# Substitutions in a minibinder against a LysM domain-containing protein

The target is a LysM peptidoglycan-binding domain-containing protein from Halobacteria.

Target sequence: MSEDTREYYDTLVEEEDSPFYDVQRKDLFMFAVGYGRKRAGRVPNSGRHALFNQSSLTEQQEWIIKSVAVYEERDPQVLRDEKLVYKIAREYANGGVEELHSQYVKPGDTLSEITTDIIQMGQGSISSE

Starting minibinder: MTKEELKKIDREHKKEQAELIEEFKRRVAEGPLSEEESEMFADGLSIFAIALILLKIKIKKAS

Predicted structure:
């Protein structure tokens, strides 16, 4: 699991055909958190090595994963447990990056497909149609 | 879309994200949230994070 997850990040940011080519792994992580929450699910972390330094998230990025944790646990008291906040985010990112990698290796225009998914996610939350 | 139009949208989205984050901070300080309220913040902030990264990608490709 952790070896496959590292490989997914590497493939997505290092291959020139990837929509995430030359994107920082931290940014792909944040993308994967949101995408995983809406399109995949949580995937437990089985590895012992970090893919990047988690402490490098900006204050704004930390509040984003905090909002995910508050919804997941149904309790803002979860914010007192920084480890749980990061665990939830990491697990959603695992699911998200796995799904993004799966879409990337298939034939097609991955960026257009992902963009369509994201627009529909936003419209599903606030749709009037 | 031009690179300058994308950069304008990027600045606007960053402002909107910052505003939603401040609203979330104020709301959690008031006490427990309903399921609907917490879902709105998680969805909104997750979508902004994704949208900003997509904009960063598009701006890079426009150069």
């Amino acid at each position: 699991m952790s070896e496959d997850t590292r490989e997914y990040y590497d493939t997505l940011v290092e291959e020139e055909d990837s929509p995430f080519y030359d994107v920082q792994r931290k940014d792909l992580f944040m993308f994967a958190v949101g995408y995983g929450r809406k399109r995949a699910g949580r995937v437990p972390n089985s590895g012992r090595h970090a893919l990047f330094n988690q402490s490098s998230l900006t204050e704004q990025q930390e509040w984003i994963i905090k909002s995910v944790a508050v919804y997941e646990e149904r309790d803002p008291q979860v914010l007192r447990d920084e480890k749980l906040v990061y665990k939830i985010a990491r697990e959603y990112a695992n699911g998200g990056v796995e799904e993004l990698h799966s879409q990337y290796v298939k034939p097609g225009d991955t960026l257009s497909e992902i963009t369509t998914d994201i627009i529909q996610m936003g419209q599903g939350s606030i749709s009037s149609e | 879309m031009t690179k300058e139009e994308l950069k304008k949208i990027d600045r606007e989205h960053k402002k909107e994200q910052a505003e939603l984050i401040e609203e979330f901070k104020r709301r959690v300080a008031e006490g427990p949230l309903s399921e609907e309220e917490s879902e709105m913040f998680a969805d909104g902030l997750s979508i902004f994070a994704i949208a900003l990264i997509l904009l960063k990608i598009k701006i890079k490709k426009a150069s």

All structures and outcomes here come from computational predictions of the interface, not from measurements.

## Round 1: Ser38Ala

Following Ser38Ala, the modelled complex is about as stable as with the starting design, which remains the template, the best design so far and the basis for the next round. Alanine rests against target Tyr71 just as serine does, suggesting that the hydroxyl is dispensable.

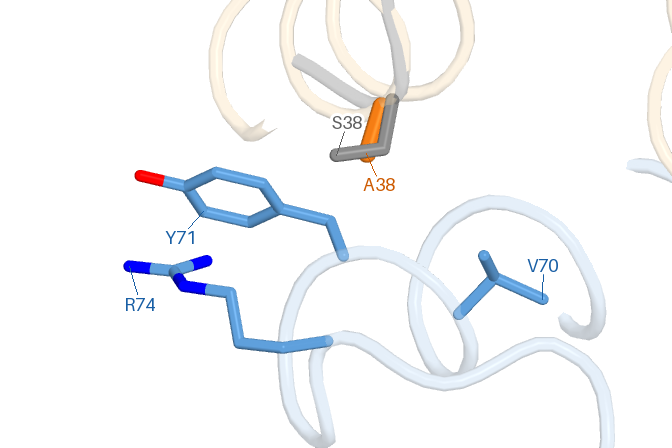
Ser38Ala, with the old side chain gray, the new one orange, and target Val70, Tyr71 and Arg74 blue. Only one of the repeated predictions is pictured each time, with dashes for its possible hydrogen bonds; the description keeps to bonds found in a majority of the models.

## Round 2: Gln17Ser

Once Gln17Ser is in the sequence, predicted affinity is essentially unchanged. This glutamine, on the binder's first helix, only grazes target Gln60 and Ile64. The shorter serine makes no lasting contact, but there is apparently little to lose. The template stays.

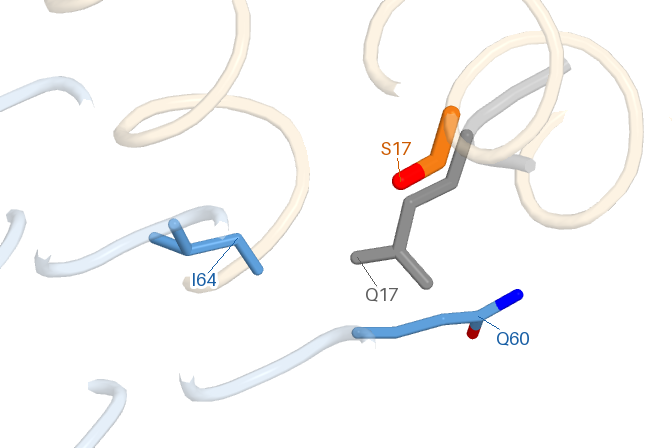
Gln17Ser with target Gln60 and Ile64.

## Round 3: Phe24Asp

For the Phe24Asp variant, predicted affinity declines sharply. The phenylalanine ring reaches from the first helix to lie against target Trp63, Lys66, Ser67 and Val70. Aspartate retains only Trp63, to which it hydrogen-bonds, and binder Leu45 separates from target Ile64. A small, charged group probably cannot replace the broad nonpolar surface that the ring buries, and Phe24 is kept.

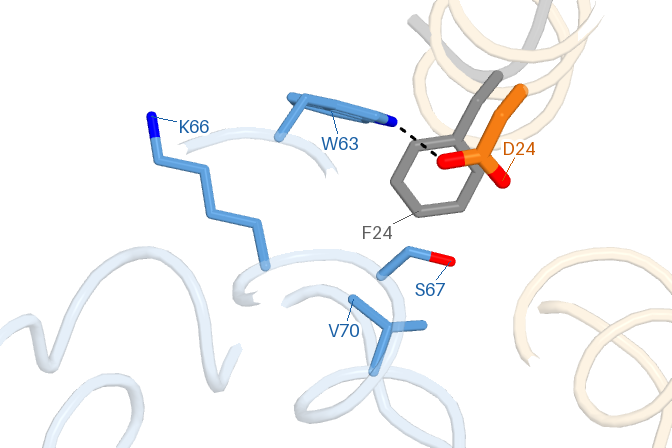
Phe24Asp with target Trp63, Lys66, Ser67 and Val70.

## Round 4: Ser38Thr

Ser38Thr and the template are roughly equivalent in predicted binding. With its extra methyl group, this second-helix residue touches target Val70 as well as Tyr71. Serine, alanine and threonine all seem to fit, and serine stays.

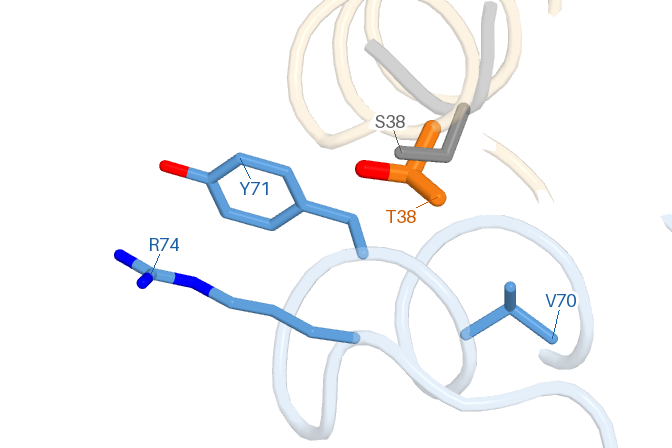
Ser38Thr beside target Val70, Tyr71 and Arg74.

## Round 5: Glu35Arg + Ala49Asp

With Glu35Arg + Ala49Asp, binding is expected to stay level with the template, which is retained. On the second helix, Glu35 forms a salt bridge with target Arg74, whereas arginine keeps the packing but brings like charges together. Asp49 meets target Ile64 as alanine does. Both substitutions look chemically unfavorable, and the contacts do not explain why the pair is tolerated.

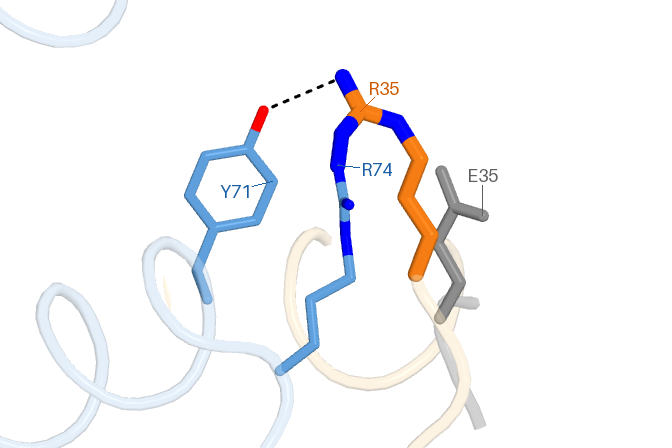
Glu35Arg with target Tyr71 and Arg74.

## Round 6: Glu35Asp

Following Glu35Asp, the complex is predicted to be about equally stable. Although shorter by a methylene group, aspartate preserves both the packing and the salt bridge with target Arg74. The template keeps glutamate.

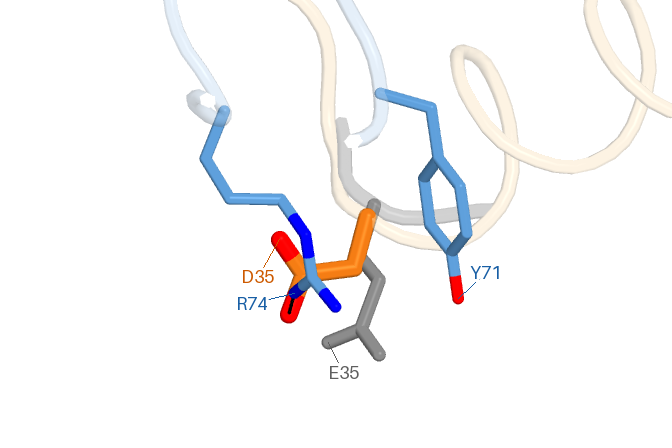
Glu35Asp with target Tyr71 and Arg74.

## Round 7: Ser46Asp

Once Ser46Asp is in place, computed affinity is much the same. Midway along the second helix, serine only brushes target Gly34, Arg37, Ile64 and Val68. Aspartate settles against Gly34 and forms a salt bridge with Arg37. The cost of stripping water from the charges may offset their attraction, and the substitution is not adopted.

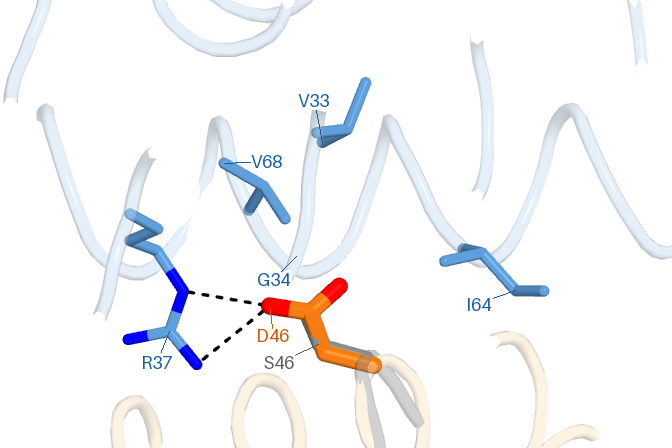
Ser46Asp among target Gly34, Arg37, Ile64 and Val68.

## Round 8: Asp43Ala

For the Asp43Ala variant, predicted affinity holds steady. The second-helix aspartate pairs with target Arg37 and Lys38 and hydrogen-bonds to target Ser125, while alanine scarcely reaches Arg37. These polar links appear to add little net stability, perhaps because water competes for them. The template is unchanged.

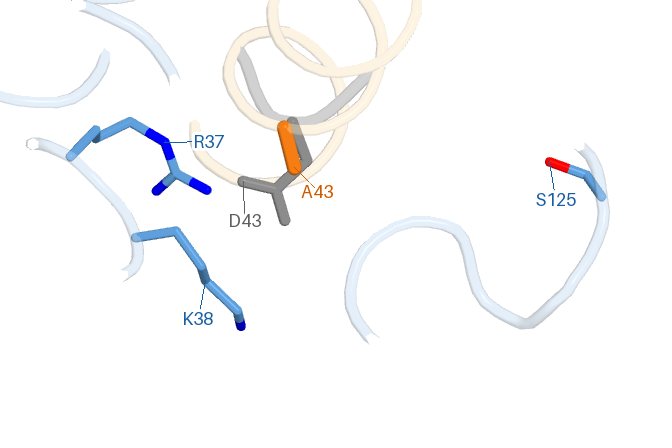
Asp43Ala with target Arg37, Lys38 and Ser125.

## Round 9: Phe41Asp + Asp43Ser

Against the template, Phe41Asp + Asp43Ser gives far weaker predicted binding and is discarded. Phe41 only skims target Ser67, but Asp41 meets target Tyr71 and takes over the salt bridges to target Arg37 and Lys38 that Ser43 cannot make. Binder Glu39 and Ala42 leave Tyr71, and binder Phe24 loses target Lys66.

Since position 43 tolerates alanine, suspicion falls on the loss of Phe41, which may support the arrangement of the binder's helices. Neither substitution is tested alone, however.

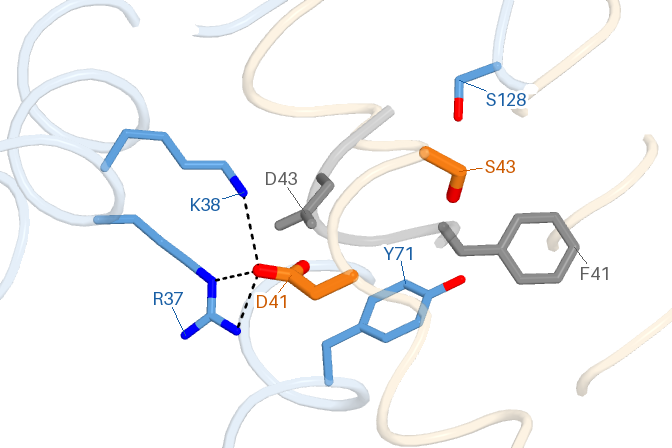
Phe41Asp + Asp43Ser, with the old binder laid onto the new pose, near target Arg37, Lys38 and Tyr71.

## Round 10: Ser46Tyr + Ile53Met

With Ser46Tyr + Ile53Met, binding is expected to remain level. Tyr46 lies against target Phe31, Gly34 and Ile118 and hydrogen-bonds to the target backbone at Phe31 and Tyr35. Further along the helix, Met53 keeps Phe31 but trades target Asp27 and Met30 for Phe20. Binder Ala42, Leu45 and Ile50 each lose packing, so gains and losses may cancel. The template stands.

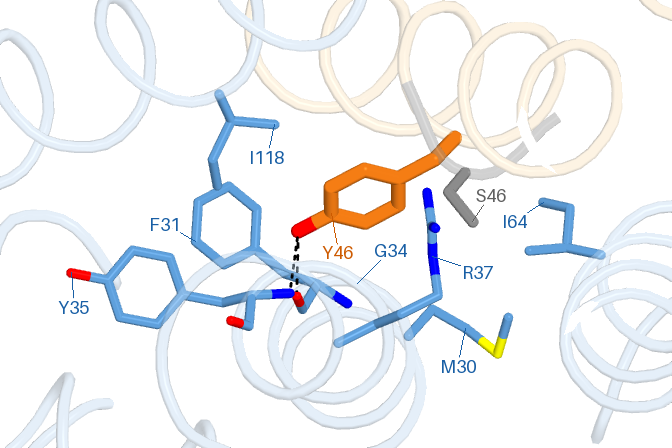
Ser46Tyr among target Phe31, Gly34, Tyr35 and Ile118.

## Round 11: Ser46Glu + Lys60Leu

Following Ser46Glu + Lys60Leu, the modelled complex is about as stable as before, and neither substitution is kept. Glu46 gains a salt bridge to target Arg37 and fits against target Gly34 and Val68. Near the binder's C-terminus, Leu60 gives up lysine's salt bridge and backbone hydrogen bond with target Asp22. The effects could balance, or both could be small.

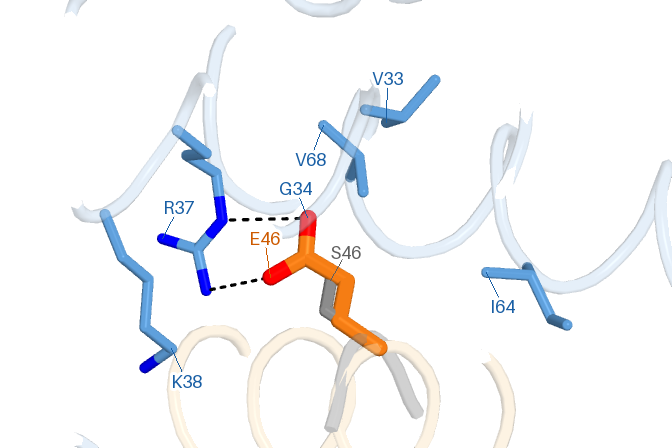
Ser46Glu among target Gly34, Arg37, Lys38 and Val68.

## Round 12: His13Lys + Lys61Arg

Once His13Lys + Lys61Arg is in the sequence, predicted affinity is higher, and this variant becomes the template. Position 13, on the first helix, has no stable target contact before or after. At the end of the second helix, Lys61 only grazes target Leu111, whereas Arg61 hydrogen-bonds to the backbone of target loop residues Pro19 and Tyr21.

Arginine's guanidinium group is well suited to bridging backbone carbonyls. It is the likelier source of the gain, although the two substitutions are not separated.

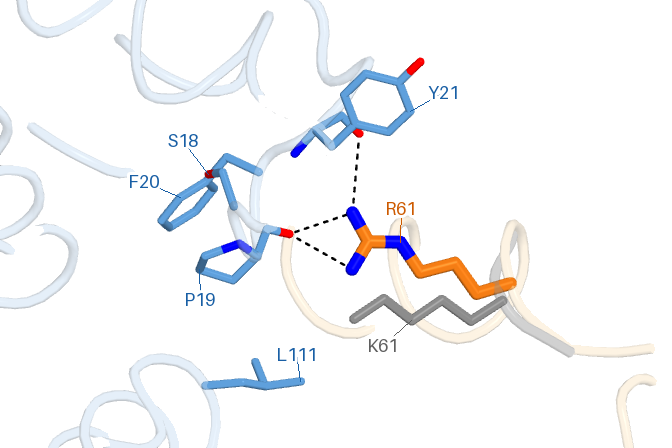
Lys61Arg with target Ser18, Pro19, Phe20, Tyr21 and Leu111.

## Round 13: Asp43His + Lys56His

For the Asp43His + Lys56His variant, computed affinity holds steady, leaving the new template in place. His43 replaces the salt bridges to target Arg37 and Lys38 with packing and a hydrogen bond to Lys38. His56, late in the second helix, loses lysine's pairing with target Asp27. A new salt bridge from binder Glu39 to Arg37 may partly compensate.

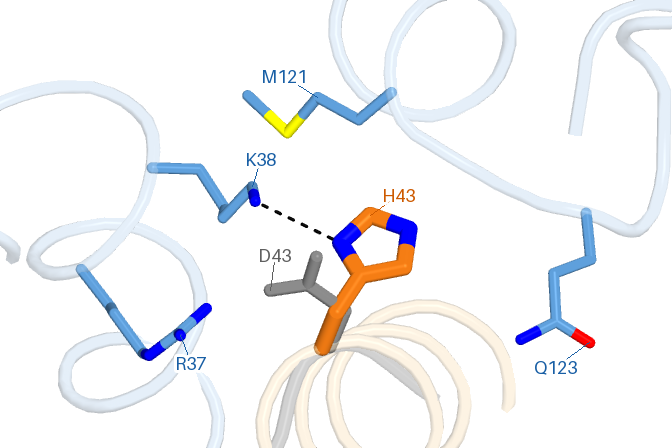
Asp43His with target Arg37, Lys38, Met121 and Gln123.

## Round 14: Ala49Tyr + Lys58His

Ala49Tyr + Lys58His is about equivalent to the template in predicted binding and is not carried forward. Tyr49 keeps target Ile64, reaches target Met30 and hydrogen-bonds to target Gln61. Where Lys58 has no regular partner, histidine touches target Leu111 and hydrogen-bonds to target Thr115. Meanwhile, binder Lys60 and Arg61 lose hydrogen bonds to target Asp22 and Tyr21, respectively, which may offset the wider contact.

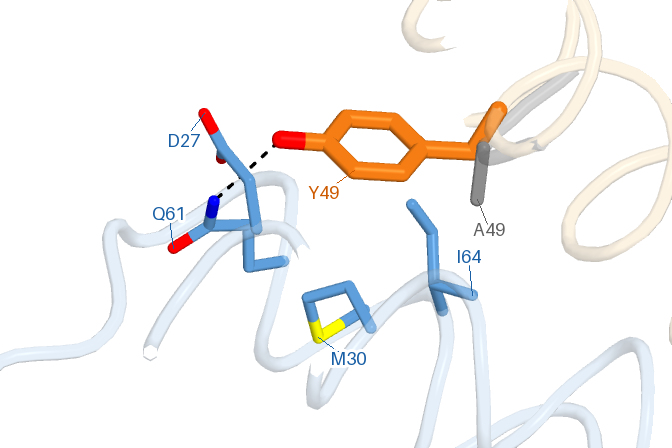
Ala49Tyr with target Asp27, Met30, Gln61 and Ile64.

## Round 15: Leu55Lys

With Leu55Lys, binding is expected to decrease relative to the template. Neither side chain holds a target contact, yet the binder shifts. Its Leu33 engages target Val70, Arg74 and Pro76, while its Ala49 leaves target Ile64 and its Ile50 leaves target Gly34 and Tyr35. The effect seems indirect: leucine may help position the second helix through nonpolar packing within the binder. Leu55 is kept.

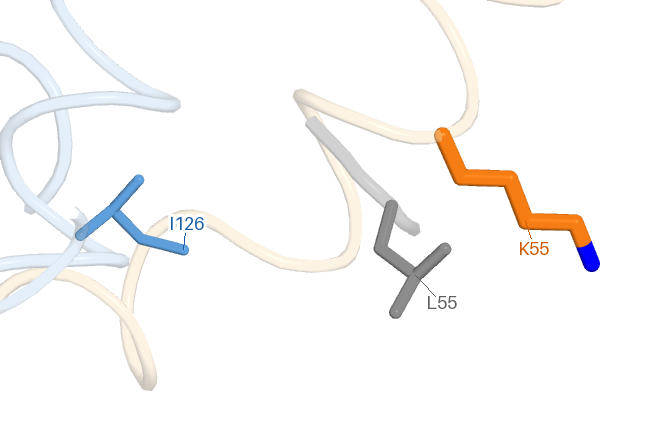
Leu55Lys with target Ile126.

## Round 16: Ile53Leu

Following Ile53Leu, the predicted stability of the complex is about the same. Leucine retains target Asp27 and Phe31 and exchanges target Met30 for Phe20 and Val23. This largely nonpolar patch seems to accept either branching pattern, and isoleucine stays.

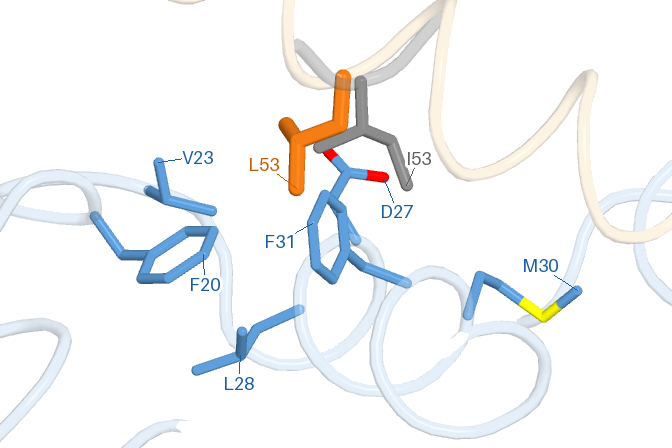
Ile53Leu among target Phe20, Val23, Asp27, Met30 and Phe31.

## Round 17: Lys25Phe + Ile53Met

Once Lys25Phe + Ile53Met is introduced, predicted affinity is much lower, and the pair is dropped. On the first helix, Phe25 still leans on target Trp63 but cannot form lysine's salt bridge with target Glu59. Met53 trades target Met30 for Val23, and binder Ile50 loses target Tyr35.

Methionine is tolerated in round 10, which points toward Lys25Phe. That round has a different background, however, so the attribution is uncertain.

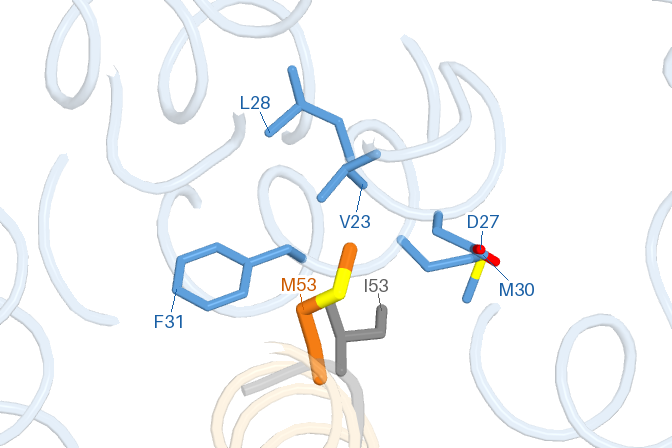
Ile53Met among target Val23, Asp27, Met30 and Phe31.

## Round 18: Lys14Gln

For the Lys14Gln variant, modelled affinity holds steady. Neither residue engages the target from this first-helix position, so its charge appears to matter little. The template keeps lysine.

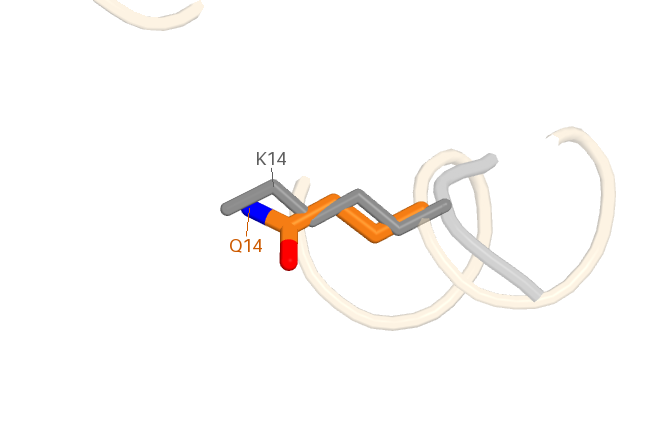
Lys14Gln, with no target residue near enough to be drawn.

## Round 19: Leu45Gln

Against the template, Leu45Gln gives stronger predicted binding and is adopted. From the middle of the second helix, leucine touches target Ile64, while glutamine reaches both Ile64 and target Ser67. Binder Ser46 also gains packing against target Lys38, and binder Lys56 against target Asp27. Glutamine's methylene groups and polar amide may suit a site where isoleucine adjoins serine, although no hydrogen bond from it to the target is seen.

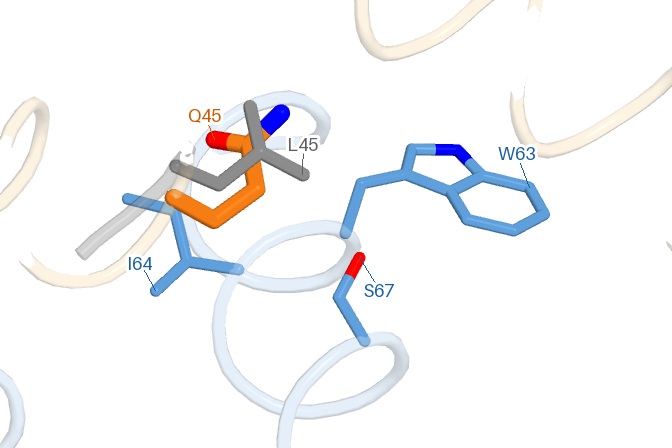
Leu45Gln with target Trp63, Ile64 and Ser67.

## The final design: His13Lys + Leu45Gln + Lys61Arg

The best design combines the substitutions of rounds 12 and 19 and is predicted to bind far better than the starting one, with a confidently modelled interface.

Final sequence: MTKEELKKIDREKKKEQAELIEEFKRRVAEGPLSEEESEMFADGQSIFAIALILLKIKIKRAS

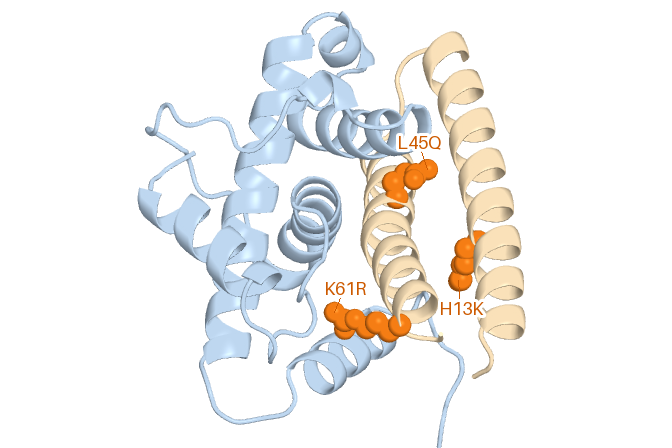
The final complex, with the target pale blue, the binder pale orange, and His13Lys, Leu45Gln and Lys61Arg as orange spheres.

## What the target wants from a binder

The predictions favor a largely nonpolar interface spanning both binder helices. The clearest case is the aromatic ring of Phe24, against target Trp63 and Val70. Binder Ile21 also meets Trp63, while binder Ile50, Ile53, Leu54 and Ile57 cover the region around target Phe20 and Phe31. Of these aliphatic positions only 53 is varied, and it accepts similar hydrophobic residues.

Among polar groups, the predictions favor glutamine at binder position 45, beside target Ile64 and Ser67, and arginine at 61 (introduced with Lys13), against the target's loop backbone. Binder position 38 accepts small residues, and positions 35, 43, 46 and 49 tolerate varied chemistry. Adding a salt bridge from position 46 brings no computed advantage.

The models disfavor aspartate in place of binder Phe24 and lysine in place of binder Leu55, even though that leucine has no steady target partner. They also disfavor Phe41Asp + Asp43Ser and Lys25Phe + Ile53Met. Keeping Phe41 and Lys25 is therefore prudent, although the salt bridge from Lys25 to target Glu59 is absent from the final model and so appears not to be essential.